Designing a nanobody against a CIAO1-like protein

The target is the putative cytosolic iron-sulfur protein assembly protein CIAO1-like protein of Smittium culicis, possibly just one domain of it.

Target sequence: MCKLTEIQVLTGHEGQVWKVRWNPAGDRLLSCSGDKSIRLWAPLNPSILKQIHSPPSRKDSGWTCLFNLDNAHKRAVRHVCFEPTSGQVFASASFDGTCAIWDQNYSKGS

Starting nanobody, numbered sequentially along the chain: DVQLVESGGGLVQPGGSLRLSCAASESISRYEAMAWYRQGPGEQRELVAVIPVDEPNIYADSVKGRFTISRDNAKNMVYLLMSNLRPEDTAVYYCNRVYATPWGQGTQVTVSS

Modelled complex:
């Protein structure tokens, strides 16, 4: 039987969160929402990155929002995904009839 | 690519204060987390302070209560106010979006008696 422990709740979206996606390295998380935004989340401390396989305690500062692409689309953002090799680029899809490609030049925690 | 230029470093006595500035070549989104890092002689670059998107500022334990990060999005500026400086704060200080590349030249802070 698997024991599940909630590590952290990521707050900030002002509408339904439709999708979350890990980057290829597993050290970034994208989220998209009915609030027309896309958020990128990551741990702040390099020591925390070394502990990804062992979740931090509830007292540790874990994941935080690195950016909020406020109004990334004109309507709800229904899907996001990273480019599968490097994770430097990601795509988004929206009810506004468009897809967008984004490059933020974030490192993979190297 | 956004270019970030650090300035405001210098030589200061222990207990002194400095304000570092980070100027962006392009508009910095008010919705992007920004950070200051430092690299001392022979050391790895370490995170010093973060101004997140919509959370309280975060500081390394070694600088809590002494350093304050702030931003002025209208001027495309990020600041680090350093007070009660110690010799161990001697480093090259860099500003960037959190975990982003590439790095600027940084600004040297030297604290010596």
């Amino acid at each position: 039987m698997c024991k599940l422990t909630e590590i952290q709740v990521l707050t900030g979206h002002e509408g339904q969160v439709w999708k979350v996606r890990w980057n290829p390295a597993g050290d970034r998380l994208l989220s998209c929402s009915g609030d027309k935004s896309i958020r990128l989340w990551a741990p702040l401390n390099p020591s925390i990155l070394k502990q990804i396989h062992s979740p931090p305690s509830r007292k540790d500062s874990g994941w935080t929002c690195l950016f909020n692409l406020d109004n990334a689309h004109k309507r709800a953002v229904r899907h996001v995904c990273f480019e599968p090799t490097s994770g430097q680029v990601f795509a988004s899809a929206s009810f506004d009839g468009t897809c967008a490609i984004w490059d933020q030049n974030y490192s993979k925690g190297s | 690519d956004v270019q970030l230029v650090e300035s405001g470093g210098g030589l200061v006595q222990p207990g002194g204060s400095l304000r570092l500035s980070c100027a962006a070549s392009e508009s910095i989104s008010r919705y992007e987390a920004m950070a200051w890092y430092r690299q001392g002689p022979g050391e790895q670059r370490e995170l010093v302070a973060v101004i997140p998107v919509d959370e309280p500022n975060i500081y390394a334990d070694s600088v809590k209560g002494r350093f304050t990060i702030s931003r002025d999005n209208a001027k495309n500026m990020v600041y680090l106010l350093m007070s009660n400086l110690r010799p161990e704060d001697t480093a090259v200080y860099y500003c960037n979006r959190v975990y982003a590349t590439p790095w600027g030249q940084g600004t040297q802070v030297t604290v010596s008696s």

Every structure and outcome here is a computed view of the interface, and none is a laboratory measurement.

1. Problem: How would you characterise the impact on the bound state of I58V in the binder's CDR2 together with A100L in CDR3? Solution: The bound state is predicted to be destabilised. Originally, I58 rests against target L44 and A100 against target Y106. The mutant has no reliable placement, so its contacts cannot tell us whether shortening one side chain or enlarging the other is responsible. The starting sequence remains the working design.

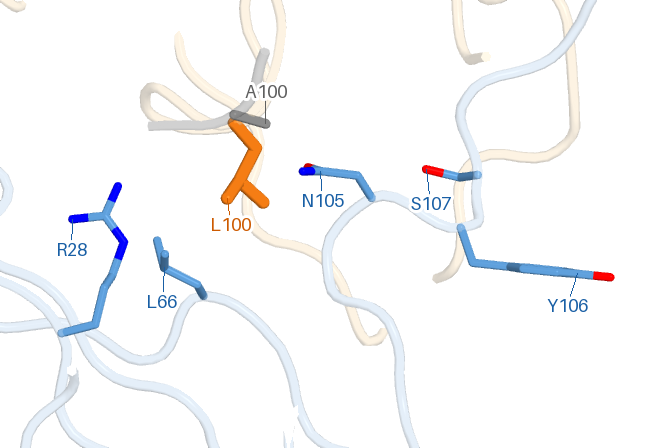
A100L beside target L66, N105 and Y106, with the old side chain gray, the new one orange and target residues blue. The close-ups each come from a single predicted structure, whose polar contacts are dashed; the discussion ignores those that don't recur across predictions.

2. Problem: Is binding enhanced by R97L, in CDR3? Solution: No, predicted binding is diminished. R97 lies against target Y106, and an aromatic ring can accommodate both arginine's long stem and its positive charge. Leucine is shorter and uncharged, which may explain the loss, though this mutant cannot be placed with confidence.

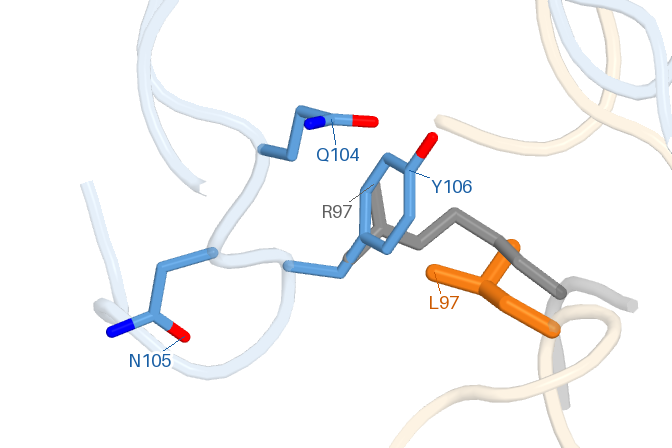
R97L with target Q104, N105 and Y106.

3. Problem: Is binding preserved with R97T? Solution: No, it is predicted to be greatly reduced. Threonine is shorter still and branches next to the backbone, so it plausibly cannot reach target Y106 as arginine does. No dependable pose emerges to confirm this.

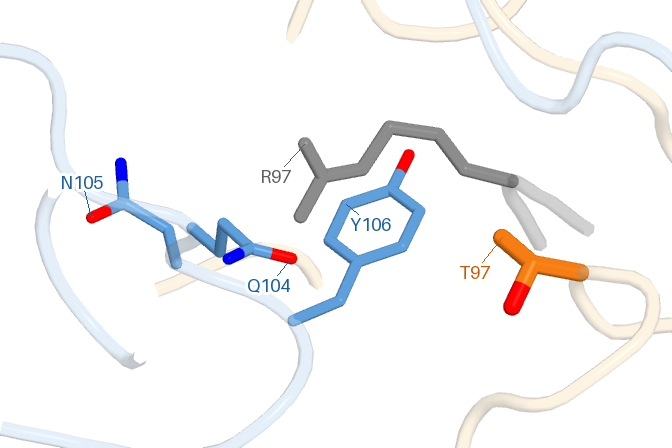
R97T with target Q104, N105 and Y106.

4. Problem: How would you rate V98Y, in CDR3, as a modification? Solution: Most likely harmful to predicted binding. V98 makes a hydrophobic contact with L66, on a target strand. Tyrosine's rigid ring and polar tip may fit poorly there, but the mutant's position is too uncertain to show a clash.

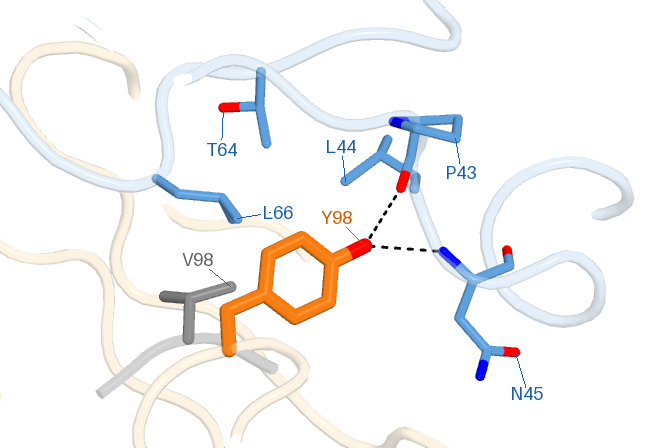
V98Y with target P43, L44, T64 and L66.

5. Problem: What does R97K do to the bound state? Solution: The modelled bound state is essentially unaltered. Lysine lies against target Y106 just as arginine does. Set beside leucine and threonine, this suggests that a long, positive side chain suits the site. With no gain, the working design keeps R97.

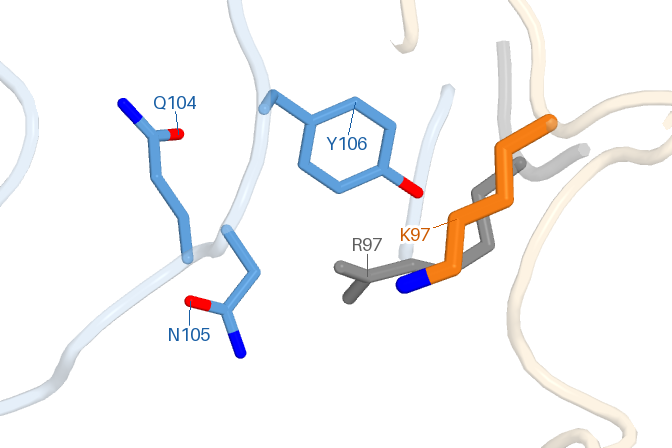
R97K with target Q104, N105 and Y106.

6. Problem: Does I58R enhance binding? Solution: No, predicted binding is essentially unchanged. Arginine retains isoleucine's contact with target L44 and also reaches target D60, though without a salt bridge. Binder V53 gains a backbone hydrogen bond to target C65. These additions bring no clear benefit, and I58 stays.

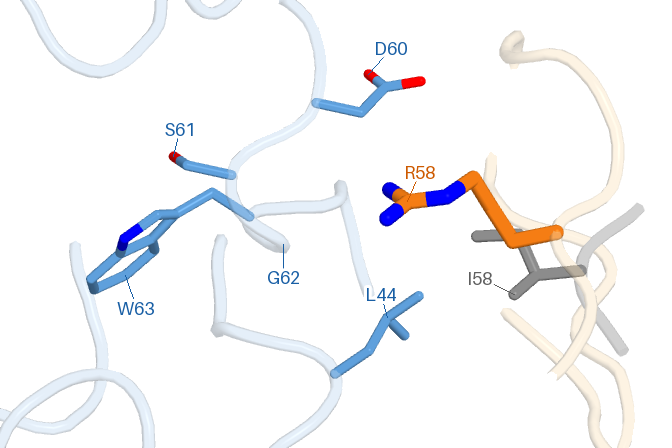
I58R with target L44, D60 and S61.

7. Problem: Does binding survive D54S in CDR2 combined with R97P? Solution: Yes, it is predicted to be essentially preserved, although the binder shifts. D54's salt bridge to target R39 gives way to a serine hydrogen bond with the backbone of target N68. Position 97 trades target Y106 for a hydrogen bond from its backbone to target R28. Binder E32 gains a salt bridge to R28 and contacts with target L40 and L66, while binder Y31 loses its hydrogen bonds to target N68 and D70. Gains and losses appear to cancel, and neither mutation is kept.

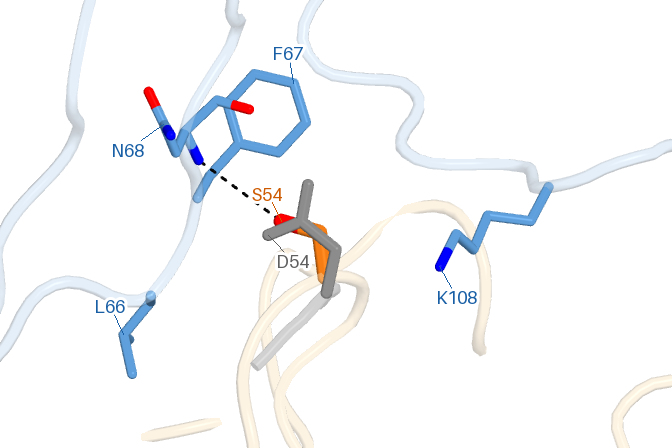
D54S with target L66, F67, N68 and K108, the old binder laid onto the new pose.

8. Problem: How would you rate R97P alone? Solution: Harmful, most likely, according to the prediction. Proline removes the long side chain that meets target Y106 and constrains the backbone, and no trustworthy pose results. Its tolerance in the previous mutant therefore seems to depend on D54S, perhaps through the shifted pose.

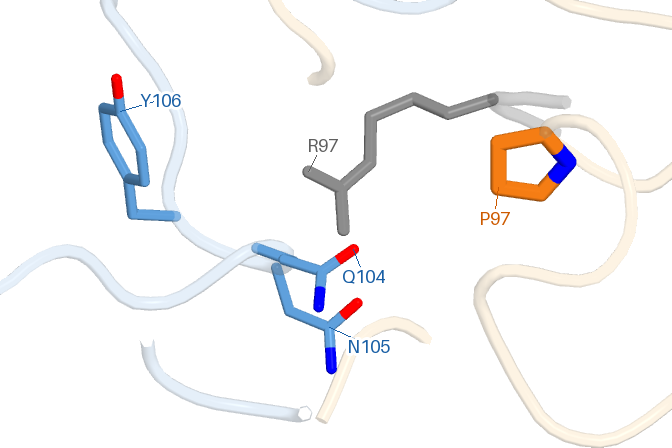
R97P with target Q104, N105 and Y106.

9. Problem: How does T101N, in CDR3, affect the bound state? Solution: It is predicted to be unaltered. Threonine and asparagine both only graze target S107, so this polar exchange is peripheral. Binder Y99 loses its contact with target L44 and its hydrogen bond to the backbone of target N45 at no evident cost. The working design is unchanged.

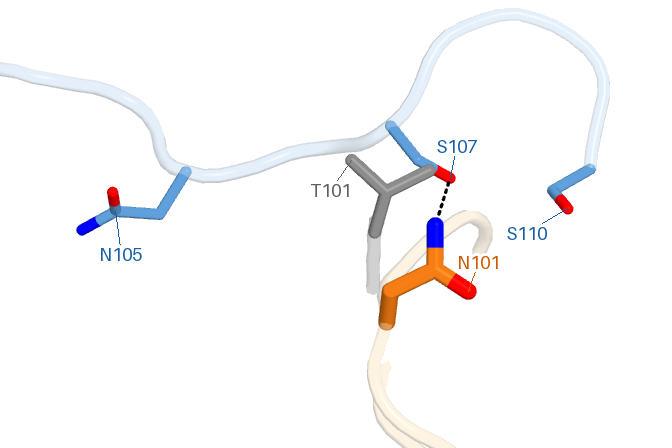
T101N with target N105, S107 and S110.

10. Problem: Is binding enhanced by A33T, in CDR1? Solution: Yes, predicted binding is enhanced. A33 already touches target L66 and pairs with it backbone to backbone. Threonine keeps both interactions and adds a hydrogen bond to the backbone of target C65. A small hydroxyl-bearing side chain seems well suited to this strand, even though binder I58 leaves target L44. A33T enters the working design.

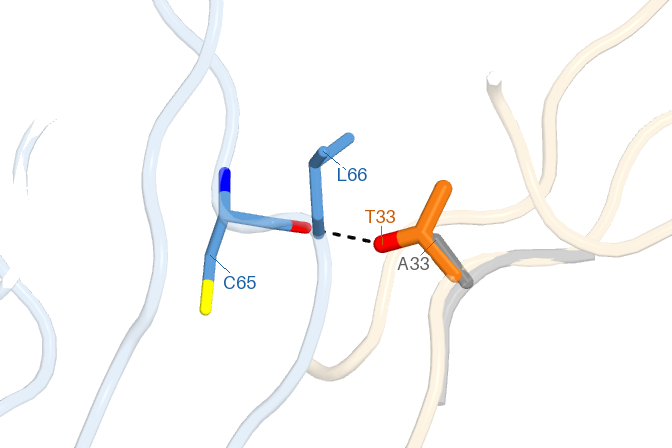
A33T with target C65 and L66.

11. Problem: Is binding preserved with E32F, also in CDR1? Solution: Preserved and improved, the prediction says. Glutamate only brushes target L66, F67 and Y106, whereas phenylalanine settles against F67 and Y106. Placing a ring rather than a charge between these aromatic residues probably buries more nonpolar surface. E32F joins A33T in the working design.

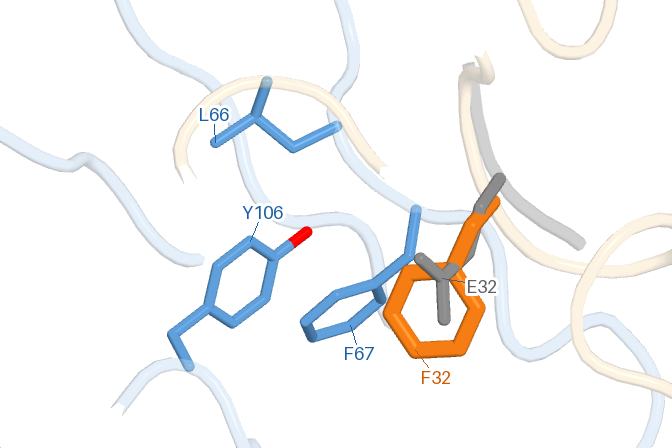
E32F with target L66, F67 and Y106.

12. Problem: How would you rate I58L? Solution: Most likely neutral for predicted binding. Binder I58 now sits against target I52, and leucine, equally large and hydrophobic, does the same. Binder V2 gains a contact with target N105 and binder Y59 a backbone hydrogen bond with target H53, while binder E55 loses its hydrogen bond to target T64. The mutation is not kept.

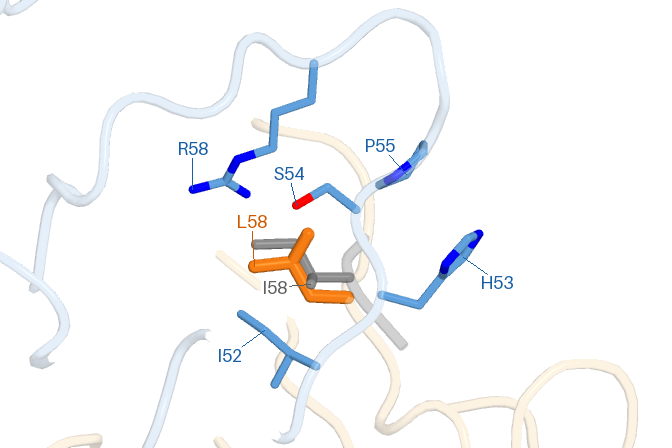
I58L with target I52, H53 and P55.

13. Problem: What is the impact of Y31L, in CDR1, on the bound state? Solution: The computed bound state is about as stable as before. Y31 contacts target N68, L69 and N71 and hydrogen-bonds to N71. Leucine keeps only the backbone hydrogen bond to N68, suggesting that the main chain matters more here than the ring. Y31 stays.

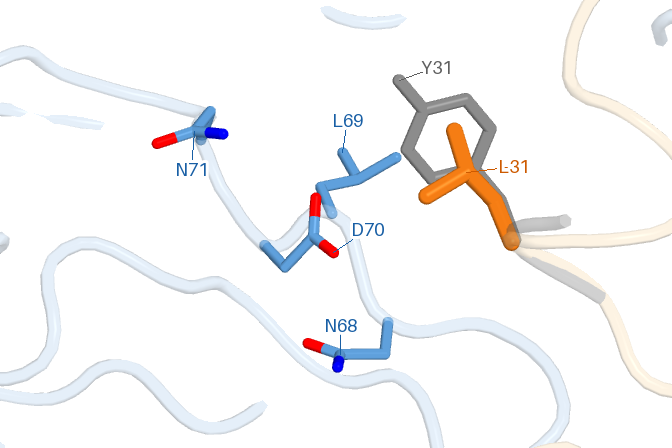
Y31L with target N68, L69 and N71.

14. Problem: Does A100L, without I58V, enhance binding? Solution: No, predicted binding is essentially unaltered. Alanine touches target Y106, whereas leucine just skims target Q104. Binder F32 also loses Y106, and hydrogen bonds from binder E55 to target T64 and binder R97 to the backbone of target N105 disappear. The contacts do not explain why this costs so little. Nor can we now blame I58V for mutant 1, since the background has changed. A100 stays.

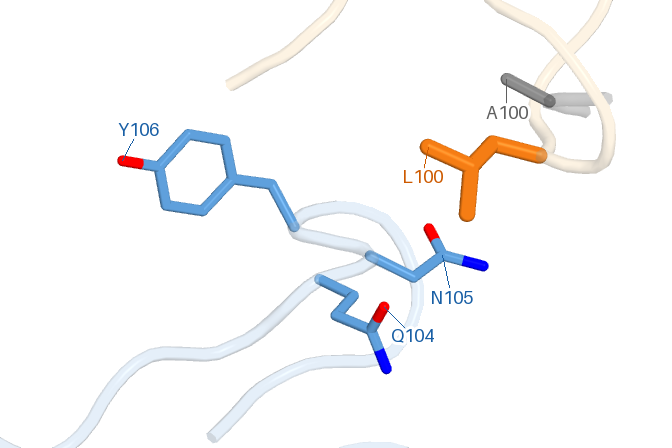
A100L with target Q104, N105 and Y106.

15. Problem: Is binding preserved with T33E? Solution: No, it is predicted to be reduced. Glutamate keeps the interactions with target L66, hydrogen-bonds to target T64 and forms a salt bridge with the target's R58, which binder I58 now also touches. However, threonine's hydrogen bond to the backbone of target C65 is lost, as is binder E55's to T64. The new bonds may not repay the cost of putting a larger, charged group against this strand. T33 stays.

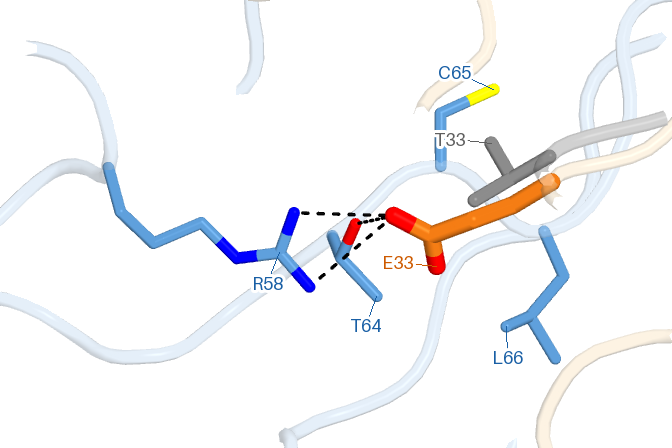
T33E with target R58, T64, C65 and L66.

16. Problem: How would you rate I58R together with V98L? Solution: Most likely beneficial to predicted binding. The pose shifts, and binder position 58 leaves target I52. Its arginine runs along target L49, K50 and Q51, forms a salt bridge with D60 and hydrogen-bonds to the backbone of S61, using both its nonpolar stem and its charged tip. Binder L98 keeps valine's contact with target L66. Binder L47 and V50 now meet target L49, and binder P56 meets target Q51. I58R alone was neutral on an earlier background and V98L is untested alone, so neither can take the credit. Both enter the working design.

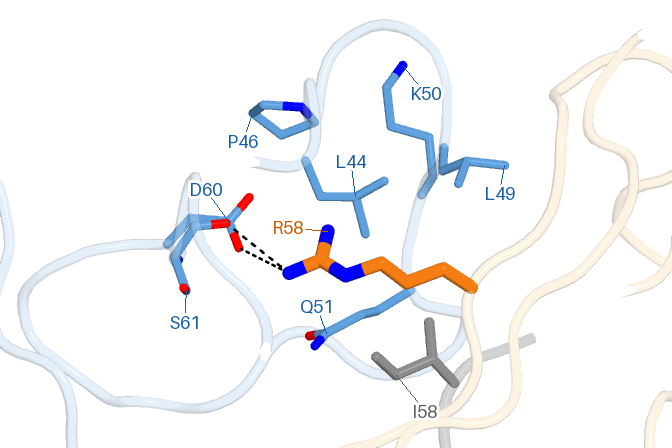
I58R with target L49, K50, Q51, D60 and S61.

17. Problem: How would you characterise the effect on the bound state of T33D with V53L, in CDR2? Solution: It is predicted to be strongly destabilised. In the working design, T33 hydrogen-bonds to the backbone of target C65 and L66, and V53 lies against target C65, F67 and N68. The mutant has no credible placement. An acid at 33 may again be unwelcome, or leucine may crowd the strand, but the two effects cannot be separated. Both mutations are dropped.

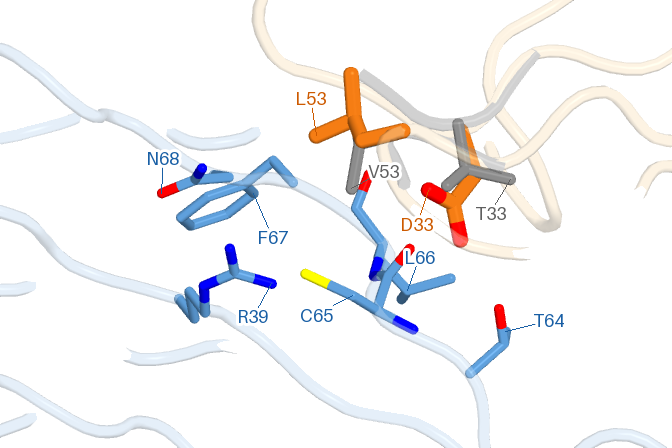
T33D and V53L with target C65, L66, F67 and N68, the mutant laid onto the earlier design's pose.

18. Problem: Is binding enhanced by V53I? Solution: No, it is expected to stay about the same. Isoleucine keeps valine's contacts with target F67 and N68 but loses C65, and binder P102 parts from target G109. The site seems to accept either beta-branched side chain without rewarding the extra carbon. V53 stays.

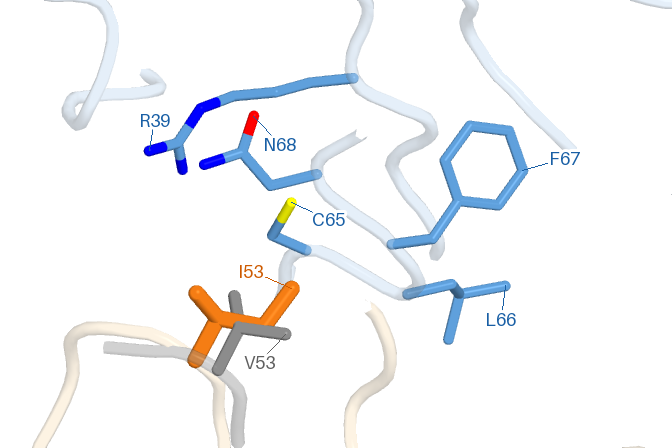
V53I with target C65, F67 and N68.

19. Problem: Is binding preserved with F32I? Solution: No, predicted binding is reduced. F32 rests against target F67, while isoleucine makes only glancing contact with L66, F67 and Y106, much as glutamate did. Binder Y31 trades target L69 and N71 for D70, and binder Y99 gains contact with target P43. Hydrophobicity alone seems insufficient at 32, where the ring's reach and shape probably matter. F32 stays.

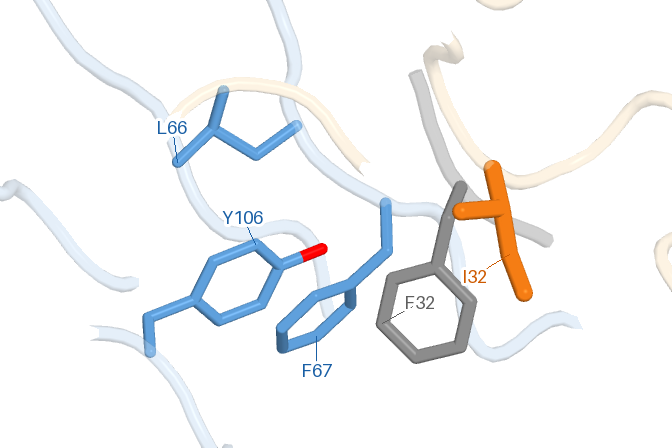
F32I with target L66, F67 and Y106.

The best design overall is mutant 16, carrying E32F, A33T, I58R and V98L. It is predicted to bind far better than the start, with a confidently modelled interface.

Final sequence: DVQLVESGGGLVQPGGSLRLSCAASESISRYFTMAWYRQGPGEQRELVAVIPVDEPNRYADSVKGRFTISRDNAKNMVYLLMSNLRPEDTAVYYCNRLYATPWGQGTQVTVSS

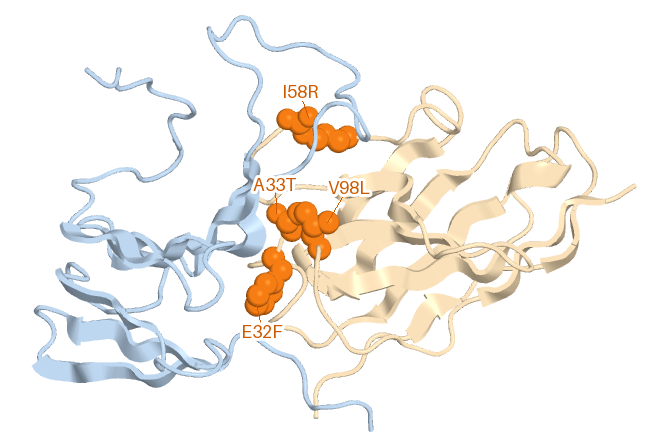
The final complex, with the target pale blue, the binder pale orange and side chains that differ from the start as orange spheres.

What does this target want from a binder? Above all, the predictions favor a close fit to its strand from C65 to N68. Binder positions 31 and 33 pair with that backbone, and the side chain at 31 seems less important. Position 32 favors an aromatic ring against target F67, and 33 a small hydrogen-bonding threonine. Valine or isoleucine suits 53, and an aliphatic side chain suits 98, beside target L66.

Around this core, the predictions favor a long, positive residue at 97 against target Y106, and arginine at 58, in company with L98, reaching along the target's L49 to Q51 loop and over to D60. The final model also has salt bridges from binder R30, D54 and D61 to target D70, R39 and K50, respectively, and binder Y99 against target A42 and L66, though none of these binder residues is mutated alone.

The predictions argue against leucine, threonine or an unaccompanied proline at 97, tyrosine at 98, glutamate or isoleucine at 32, and glutamate at 33, with aspartate there also suspect.